# Designing a minibinder for deoxycytidine triphosphate deaminase

Our target is bacterial deoxycytidine triphosphate deaminase: MKTRTDYNLRQIPGLPGFDKKGIRTISIPRVEQISTNSLKVEKVELSEEYTRIDIIHYADPKYISGGWVHVRPETFIRASGSTQRLGLLNVINVPIARTKHYYRHVNDRIAFSLFFPALPKNVKSIDMIEKLNGGENYFNIYGIRTRDIDNGPMQLSFLSFN

Our starting binder is: DREERLRRALRLLERLYRQSGPGARRAIVIAFIIISANKGTGDPRSWRQLREQLRELFRFNRRFYDELIRILLGDDGDDRRRDRRRRR

Modelled complex:
């Protein structure tokens, strides 16, 4: 729980009409495949204006200072199975290539957000692709569940935390 | 004082949202979110990235961008606007 700072938490007025578009949040969504163990999907936020994906990236312990992180501007999302790409619009707390955020310790991590255009209605799952066929060197996440259609007690989303 | 500047910027975005049509509203909502999430530091790299992001979001309205940056950066924003006259 965040401490109160008047600025961020309690007193910011809502944007008129924004709440009417129905922001839907999926915390710790089920994910079928992630290209690297250094990445976890924390949340997906869906609105009529945008799609937001919140991610935690962990420093890589095989590097003495933990390595680095950035996101390619060519990153896109798609409904799983679709050929229609929705390109990256903006980010929070992570550099876009060619800038890098260098970790200072192998136990460091960063939480960041990526913004994309709004999804079509009734999309059940999406992929987030930094580079097609890029392997484990790129942030490729397949099958992020965006609808509440399979919430059995042993969901893979419970296993996505390290 | 940084927190006060952030609050003023968010209030400006709220006003602009009320006055804007659908195309501009997406940019304003995203700007509202990224500024709200900005923890405000002295790190020049963070501020340079934020400024660039806001400039891209508000390419459709330079006045929005200029006013927003002036609020967020204070007097430094004003000085930077004057330096733009040498961008030939």
């Amino acid at each position: 729980m965040k401490t109160r700072t008047d600025y961020n938490l309690r007193q910011i007025p809502g944007l008129p009409g924004f709440d009417k578009k129905g922001i839907r949040t999926i915390s710790i969504p089920r994910v079928e495949q992630i290209s690297t163990n250094s990445l976890k999907v924390e949340k997906v936020e869906l609105s009529e204006e945008y799609t937001r994906i919140d991610i935690i990236h962990y420093a890589d312990p095989k590097y003495i200072s933990g390595g680095w992180v950035h996101v390619r501007p060519e990153t896109f999302i798609r409904a799983s199975g679709s050929t229609q790409r929705l390109g990256l619009l903006n980010v929070i707390n992570v550099p876009i290539a060619r800038t890098k955020h260098y970790y200072r310790h192998v136990n460091d991590r960063i939480a960041f957000s990526l913004f994309f255009p709004a999804l079509p209605k009734n999309v059940k799952s999406i992929d987030m692709i930094e580079k097609l066929n890029g392997g484990e060197n790129y942030f490729n996440i397949y099958g992020i569940r965006t609808r509440d259609i399979d919430n059995g007690p042993m969901q893979l989303s419970f296993l996505s935390f390290n | 004082d940084r927190e006060e500047r952030l609050r003023r910027a968010l209030r400006l975005l709220e006003r602009l949202y009320r006055q804007s049509g659908p195309g501009a509203r997406r940019a304003i909502v995203i700007a509202f979110i990224i500024i709200s999430a900005n923890k405000g530091t002295g790190d020049p790299r963070s501020w340079r990235q934020l400024r660039e992001q806001l400039r891209e979001l508000f390419r459709f309205n330079r006045r929005f961008y200029d006013e927003l940056i002036r609020i967020l950066l204070g007097d430094d924003g004003d000085d930077r606007r004057r330096d733009r006259r040498r961008r030939r």

Every structure and binding outcome here is a computed prediction, not a laboratory measurement.

## Step 1: E3->M, A37->I

On the binder, E3 in helix 1 grazes target Y7, and A37 in helix 2 rests against target I92. With both mutated, predicted affinity falls, and no reliable pose emerges. Isoleucine may be too bulky here, but we cannot separate the mutations.

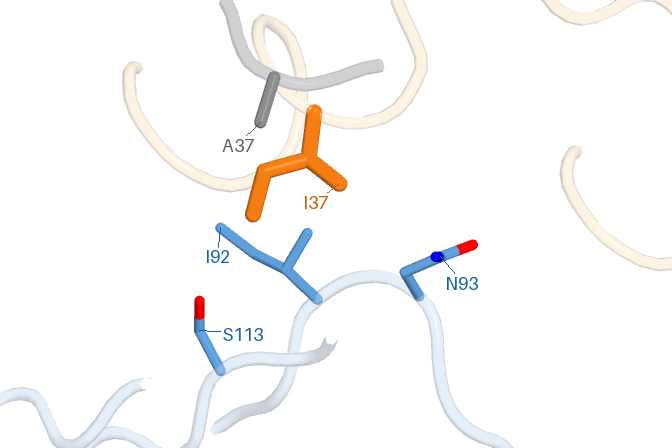
A37->I overlaid on the earlier pose near target I92, N93 and S113, with the old side chain gray, the new orange and the target blue. Only one of the repeated predictions is pictured each time, with dashes for its possible hydrogen bonds; a bond that most other predictions lack is treated as absent in the text.

## Step 2: E3->F, Y17->I, F32->L

Besides E3, we change Y17, which touches target P16 and F18, and F32, which touches target I12 and L15. This variant is less likely to bind, by the model, and has no convincing placement. Losing those rings may cost hydrophobic packing. The starting design remains the incumbent, our best so far.

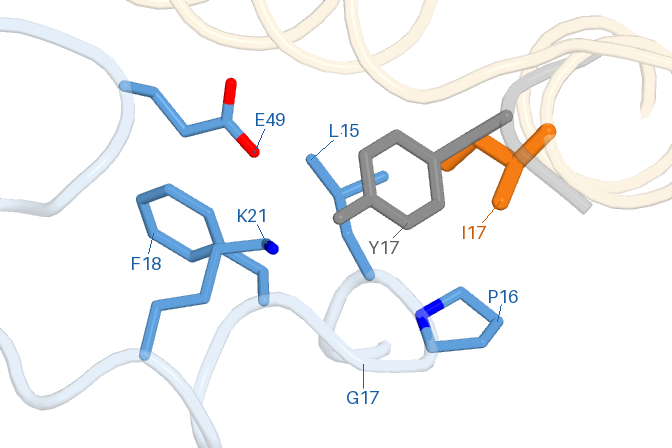
Y17->I overlaid on the earlier pose near target L15, P16 and F18.

## Step 3: V29->A

V29, in helix 2, sits against target F18 and Y50. Trim it to alanine and predicted affinity rises, giving us a new incumbent. The pose shifts: A29 meets target L15 and Y50, and binder S36 reaches target P13. The smaller side chain probably lets the helix settle more comfortably.

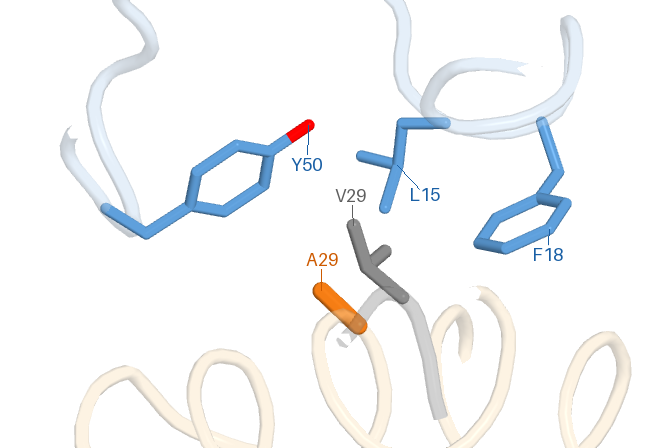
V29->A beside target L15, F18 and Y50.

## Step 4: R25->E, S46->Y

R25 brushes target E49, while S46, in helix 3, has no lasting contact. Predicted affinity falls sharply, leaving no trustworthy pose. Glutamate could repel target E49, or tyrosine could crowd the interface.

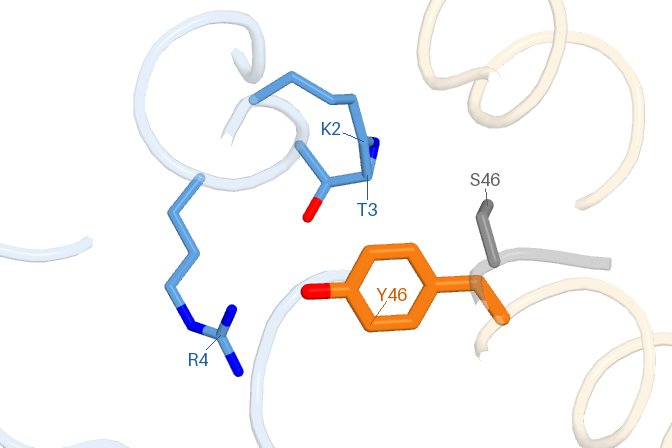
S46->Y overlaid on the earlier pose near target K2, T3 and R4.

## Step 5: Q53->N, R55->V, R59->I

Q53, in helix 3, hydrogen-bonds to target N90 and the backbone of V91. Neither arginine holds onto the target. Together, the mutations give much lower predicted affinity and an uncertain pose. Shortening Q53 might strain its bonds, but we cannot single out a cause.

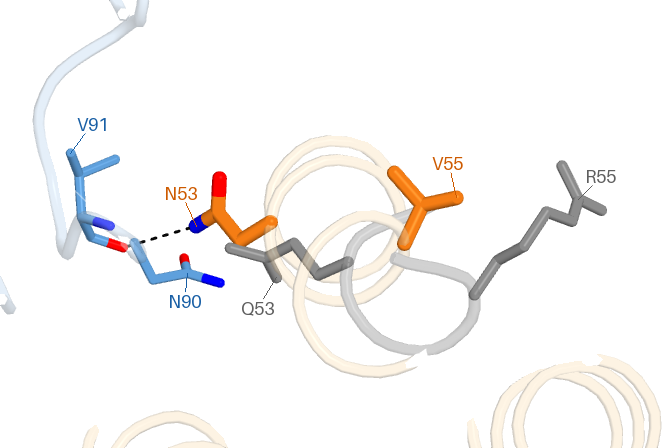
Q53->N and R55->V, with target N90 and V91.

## Step 6: F32->Y, R55->V

In the incumbent, F32 lies against target P16 and F18, and R55 has no regular partner. Predicted affinity is essentially unchanged, so we keep the incumbent. Tyrosine preserves the ring and its contacts, and V55 stays unengaged.

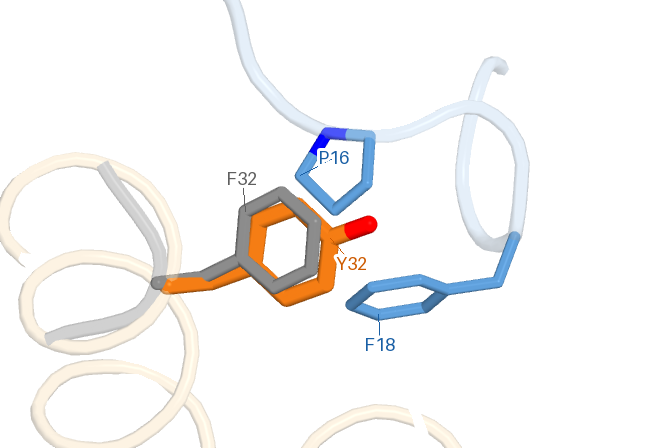
F32->Y beside target P16 and F18.

## Step 7: F32->Y, I34->N, S46->A

Now the mutation at F32 joins one at I34, which leans on target N90 and I92, and one at the unengaged S46. Predicted affinity rises sharply, and all three enter the incumbent.

N34 hydrogen-bonds to target N90 and the V91 backbone while still touching I92. Y32 meets target L15 and P16, and A46 stays free. Elsewhere, binder Q49 gains bonds to the backbone of target V94 and I96, and binder L57 reaches target N90. The bonds from binder Y17 to target E49 and binder Q53 to target N90 disappear. An amide plausibly suits this polar strand edge better than isoleucine, though N34 is not tested alone.

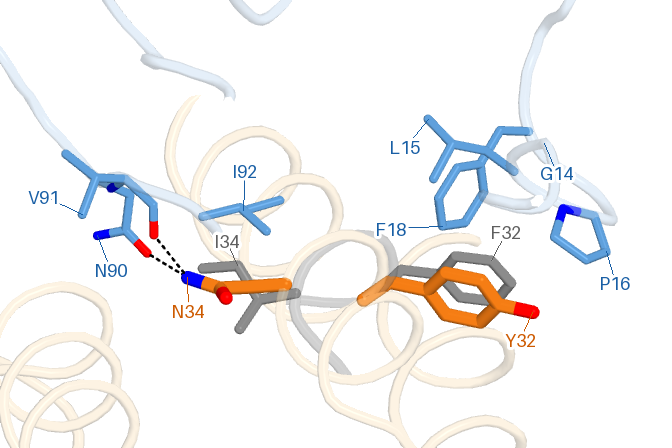
I34->N and F32->Y, with target L15, P16, N90, V91 and I92.

## Step 8: R25->K, A29->F

R25 only skims target E49, and A29 nestles against target Y50. By the model, the variant is far less likely to bind, and its pose is unresolved. Lysine keeps the charge, so suspicion falls on the bulky ring, at a position where shrinking helped.

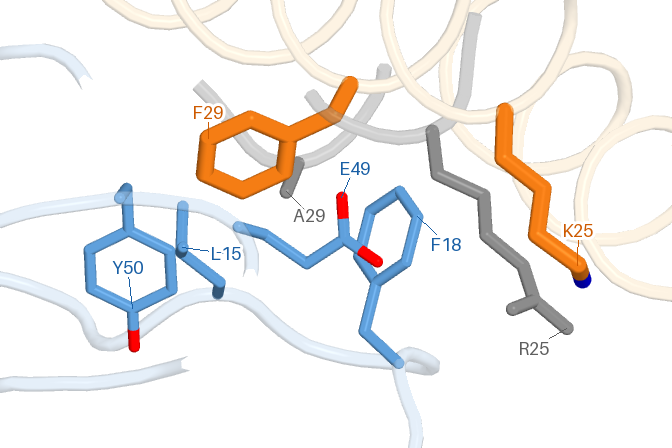
A29->F and R25->K, with target L15, F18, E49 and Y50.

## Step 9: Y17->W

Y17, in helix 1, lies against target F18. Tryptophan sends predicted affinity steeply down, with no dependable pose. The larger ring system may not fit.

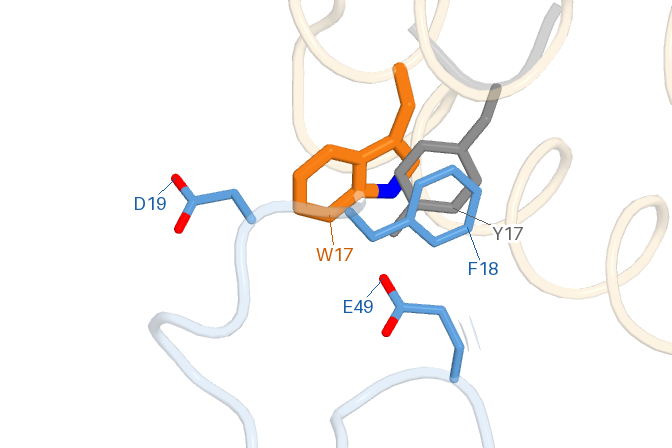
Y17->W near target F18, D19 and E49.

## Step 10: Q49->G

Binder Q49, in helix 3, bonds to the backbone of target V94 and I96 and rests on I96. With glycine, predicted affinity is much lower. The position loses its hold, although the Y17 and Q53 bonds lost in step 7 return. They apparently cannot replace the glutamine, and glycine may also loosen the helix.

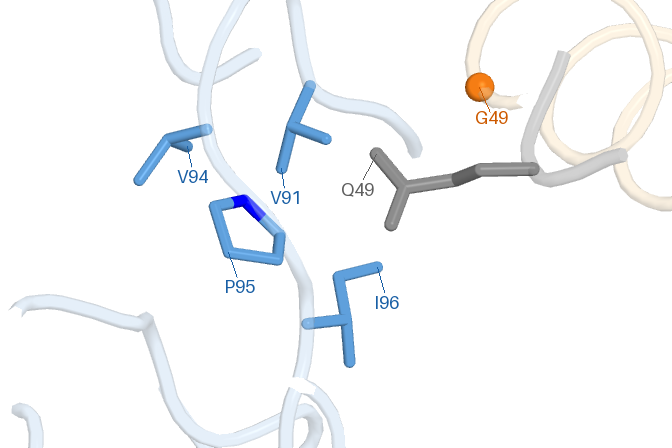
Q49->G near target V91, V94, P95 and I96.

## Step 11: Q53->Y

Q53 touches target N90 and V91 and bonds to the V91 backbone. Predicted affinity falls a long way, and the model cannot place the binder reliably. A rigid ring probably cannot reproduce the amide's bonding in this space.

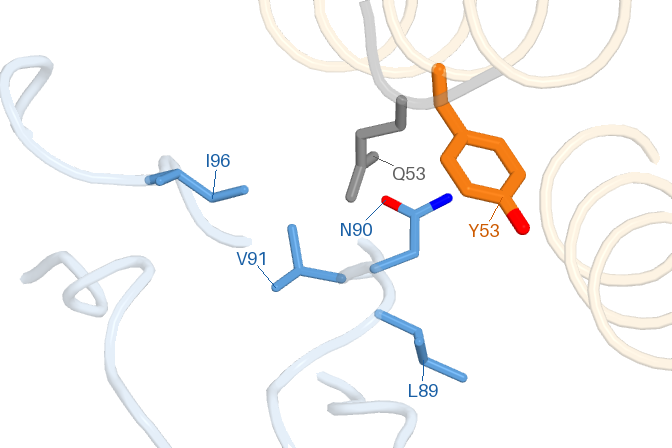
Q53->Y near target L89, N90, V91 and I96.

## Step 12: Q49->E

We return to Q49 and its bonds to the target's V94 and I96 backbone. Glutamate makes binding far less likely, by the model, and no clear pose forms. The shape is similar, but glutamate adds charge and cannot donate a hydrogen bond. Together with glycine, this suggests the amide itself matters.

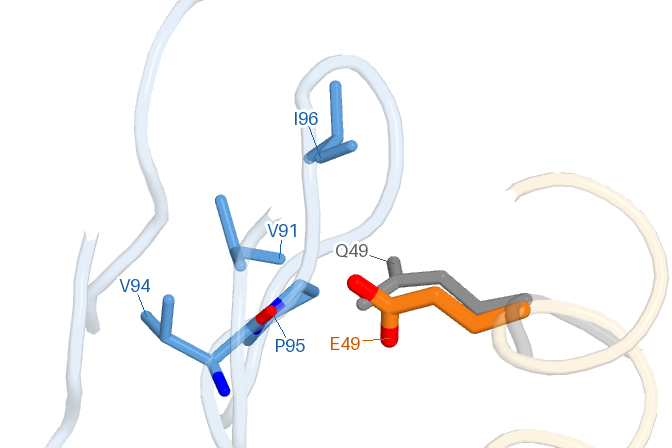
Q49->E overlaid on the earlier pose near target V94, P95 and I96.

## Step 13: S20->A, Q53->N

S20 is a loop residue without a stable contact, and Q53 still bonds to the target's V91 backbone. Predicted affinity is higher, and both mutations join the incumbent.

N53 keeps that bond and adds one to target N90, while A20 stays unengaged. Binder I30 leaves target L89, and binder N34 and Q49 lose their backbone bonds to target V91 and I96, respectively. The shorter amide may fit better, though A20 could contribute. The same mutation was part of step 5's loss, so its companions or the surrounding design seem to matter.

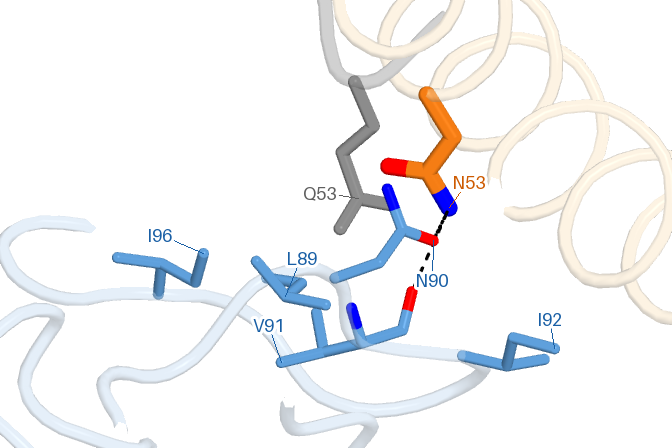
Q53->N beside target N90, V91 and I92.

## Step 14: P22->K, N34->L, N38->M

In helix 2, P22 grazes target E49, N34 bonds to target N90 and touches I92, and N38 has no settled partner. Predicted affinity falls heavily. L34 keeps the I92 contact but loses the hydrogen bond, and neither K22 nor M38 engages. That again hints at a preference for an amide at 34, without isolating it.

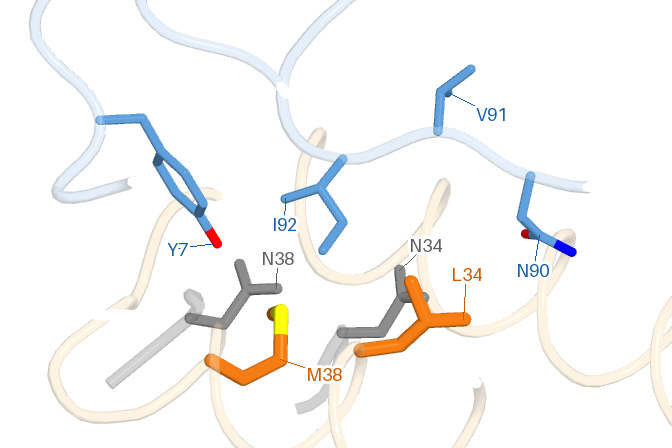
N34->L and N38->M, with target Y7, N90, V91 and I92.

## Step 15: R2->N, I33->N

R2 makes no consistent contact, whereas I33, in helix 2, presses on target Y50 and F115. The result is far lower predicted affinity and no credible pose. A polar amide is probably a poor partner for those aromatic rings.

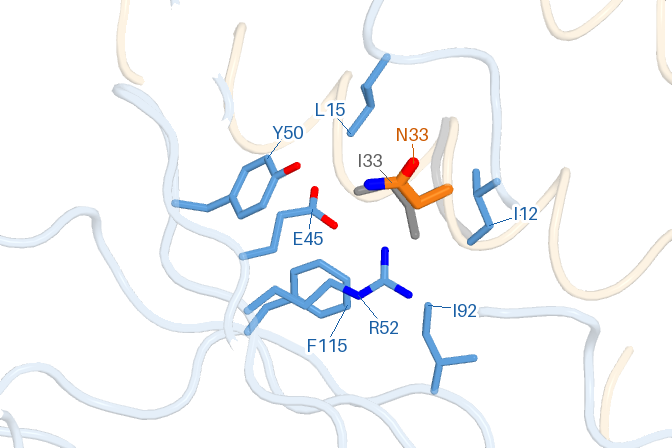
I33->N overlaid on the earlier pose near target Y50, I92 and F115.

## Step 16: I33->N, N38->L, R45->A

Here I33 changes alongside the unengaged N38 and R45, which brushes target H101. The model finds binding much less likely and settles on no pose. Two losses sharing I33->N strengthen the case for a hydrophobic side chain there.

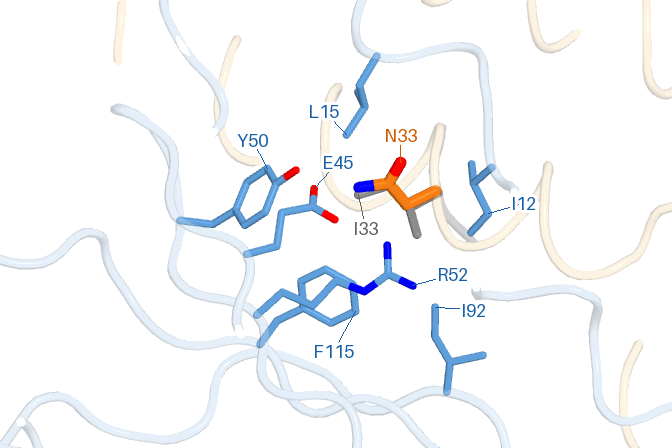
I33->N overlaid on the earlier pose near target L15, Y50 and F115.

## Step 17: R26->F, Y32->L

R26 lies along target E49 and L89, and Y32 against target F18. Predicted affinity falls steeply, and the pose is again uncertain. Either losing the positive charge near E49 or losing the ring beside F18 could explain it.

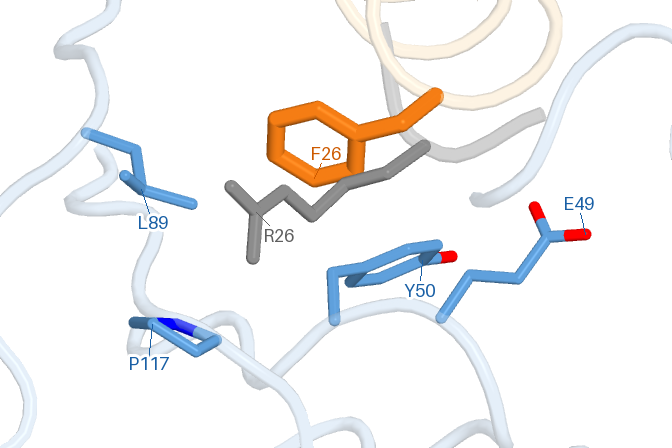
R26->F near target E49, Y50, L89 and P117.

## What this target wants from a binder

The best design comes from step 13 and carries S20->A, V29->A, F32->Y, I34->N, S46->A and Q53->N. It has a confidently modelled interface and far higher predicted affinity than the start.

Its sequence is: DREERLRRALRLLERLYRQAGPGARRAIAIAYINISANKGTGDPRAWRQLRENLRELFRFNRRFYDELIRILLGDDGDDRRRDRRRRR

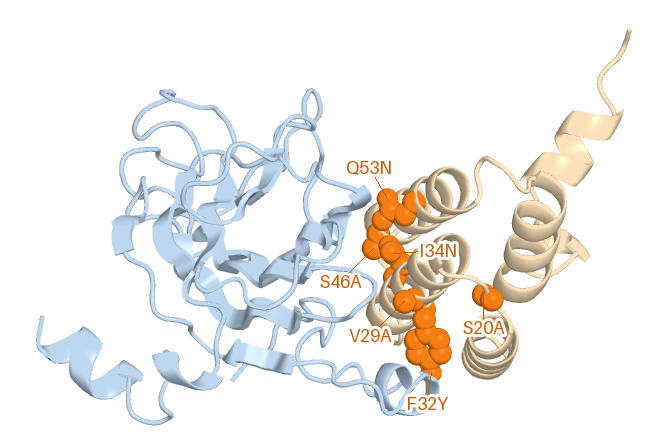
The final complex, with the target pale blue, the binder pale orange and side chains that differ from the start as orange spheres.

The predictions favor a snug hydrophobic face. Binder I30 and I33 cover target Y50 and F115, and the rings of binder Y17 and Y32 meet target F18, with phenylalanine apparently comparable at 32. Small side chains seem to suit binder position 29, against target F18 and Y50, and position 37, against target Y7 and I92.

Beside that face, they favor neutral amides. Binder N34 and N53 bond to target N90, N53 also bonds to the target's V91 backbone, and binder Q49 reaches the backbone of target N93 and V94. Binder R25 and R26 sit by target E49, with R25 forming a salt bridge.

The clearest things to avoid, by the model, are tryptophan at binder position 17, glycine or glutamate at 49, and tyrosine at 53. Combined mutations also warn, less firmly, against bulk at 29 or 37, a polar residue at 33, a hydrophobic one at 34, and losing the ring at 32 or the positive charges at 25 and 26.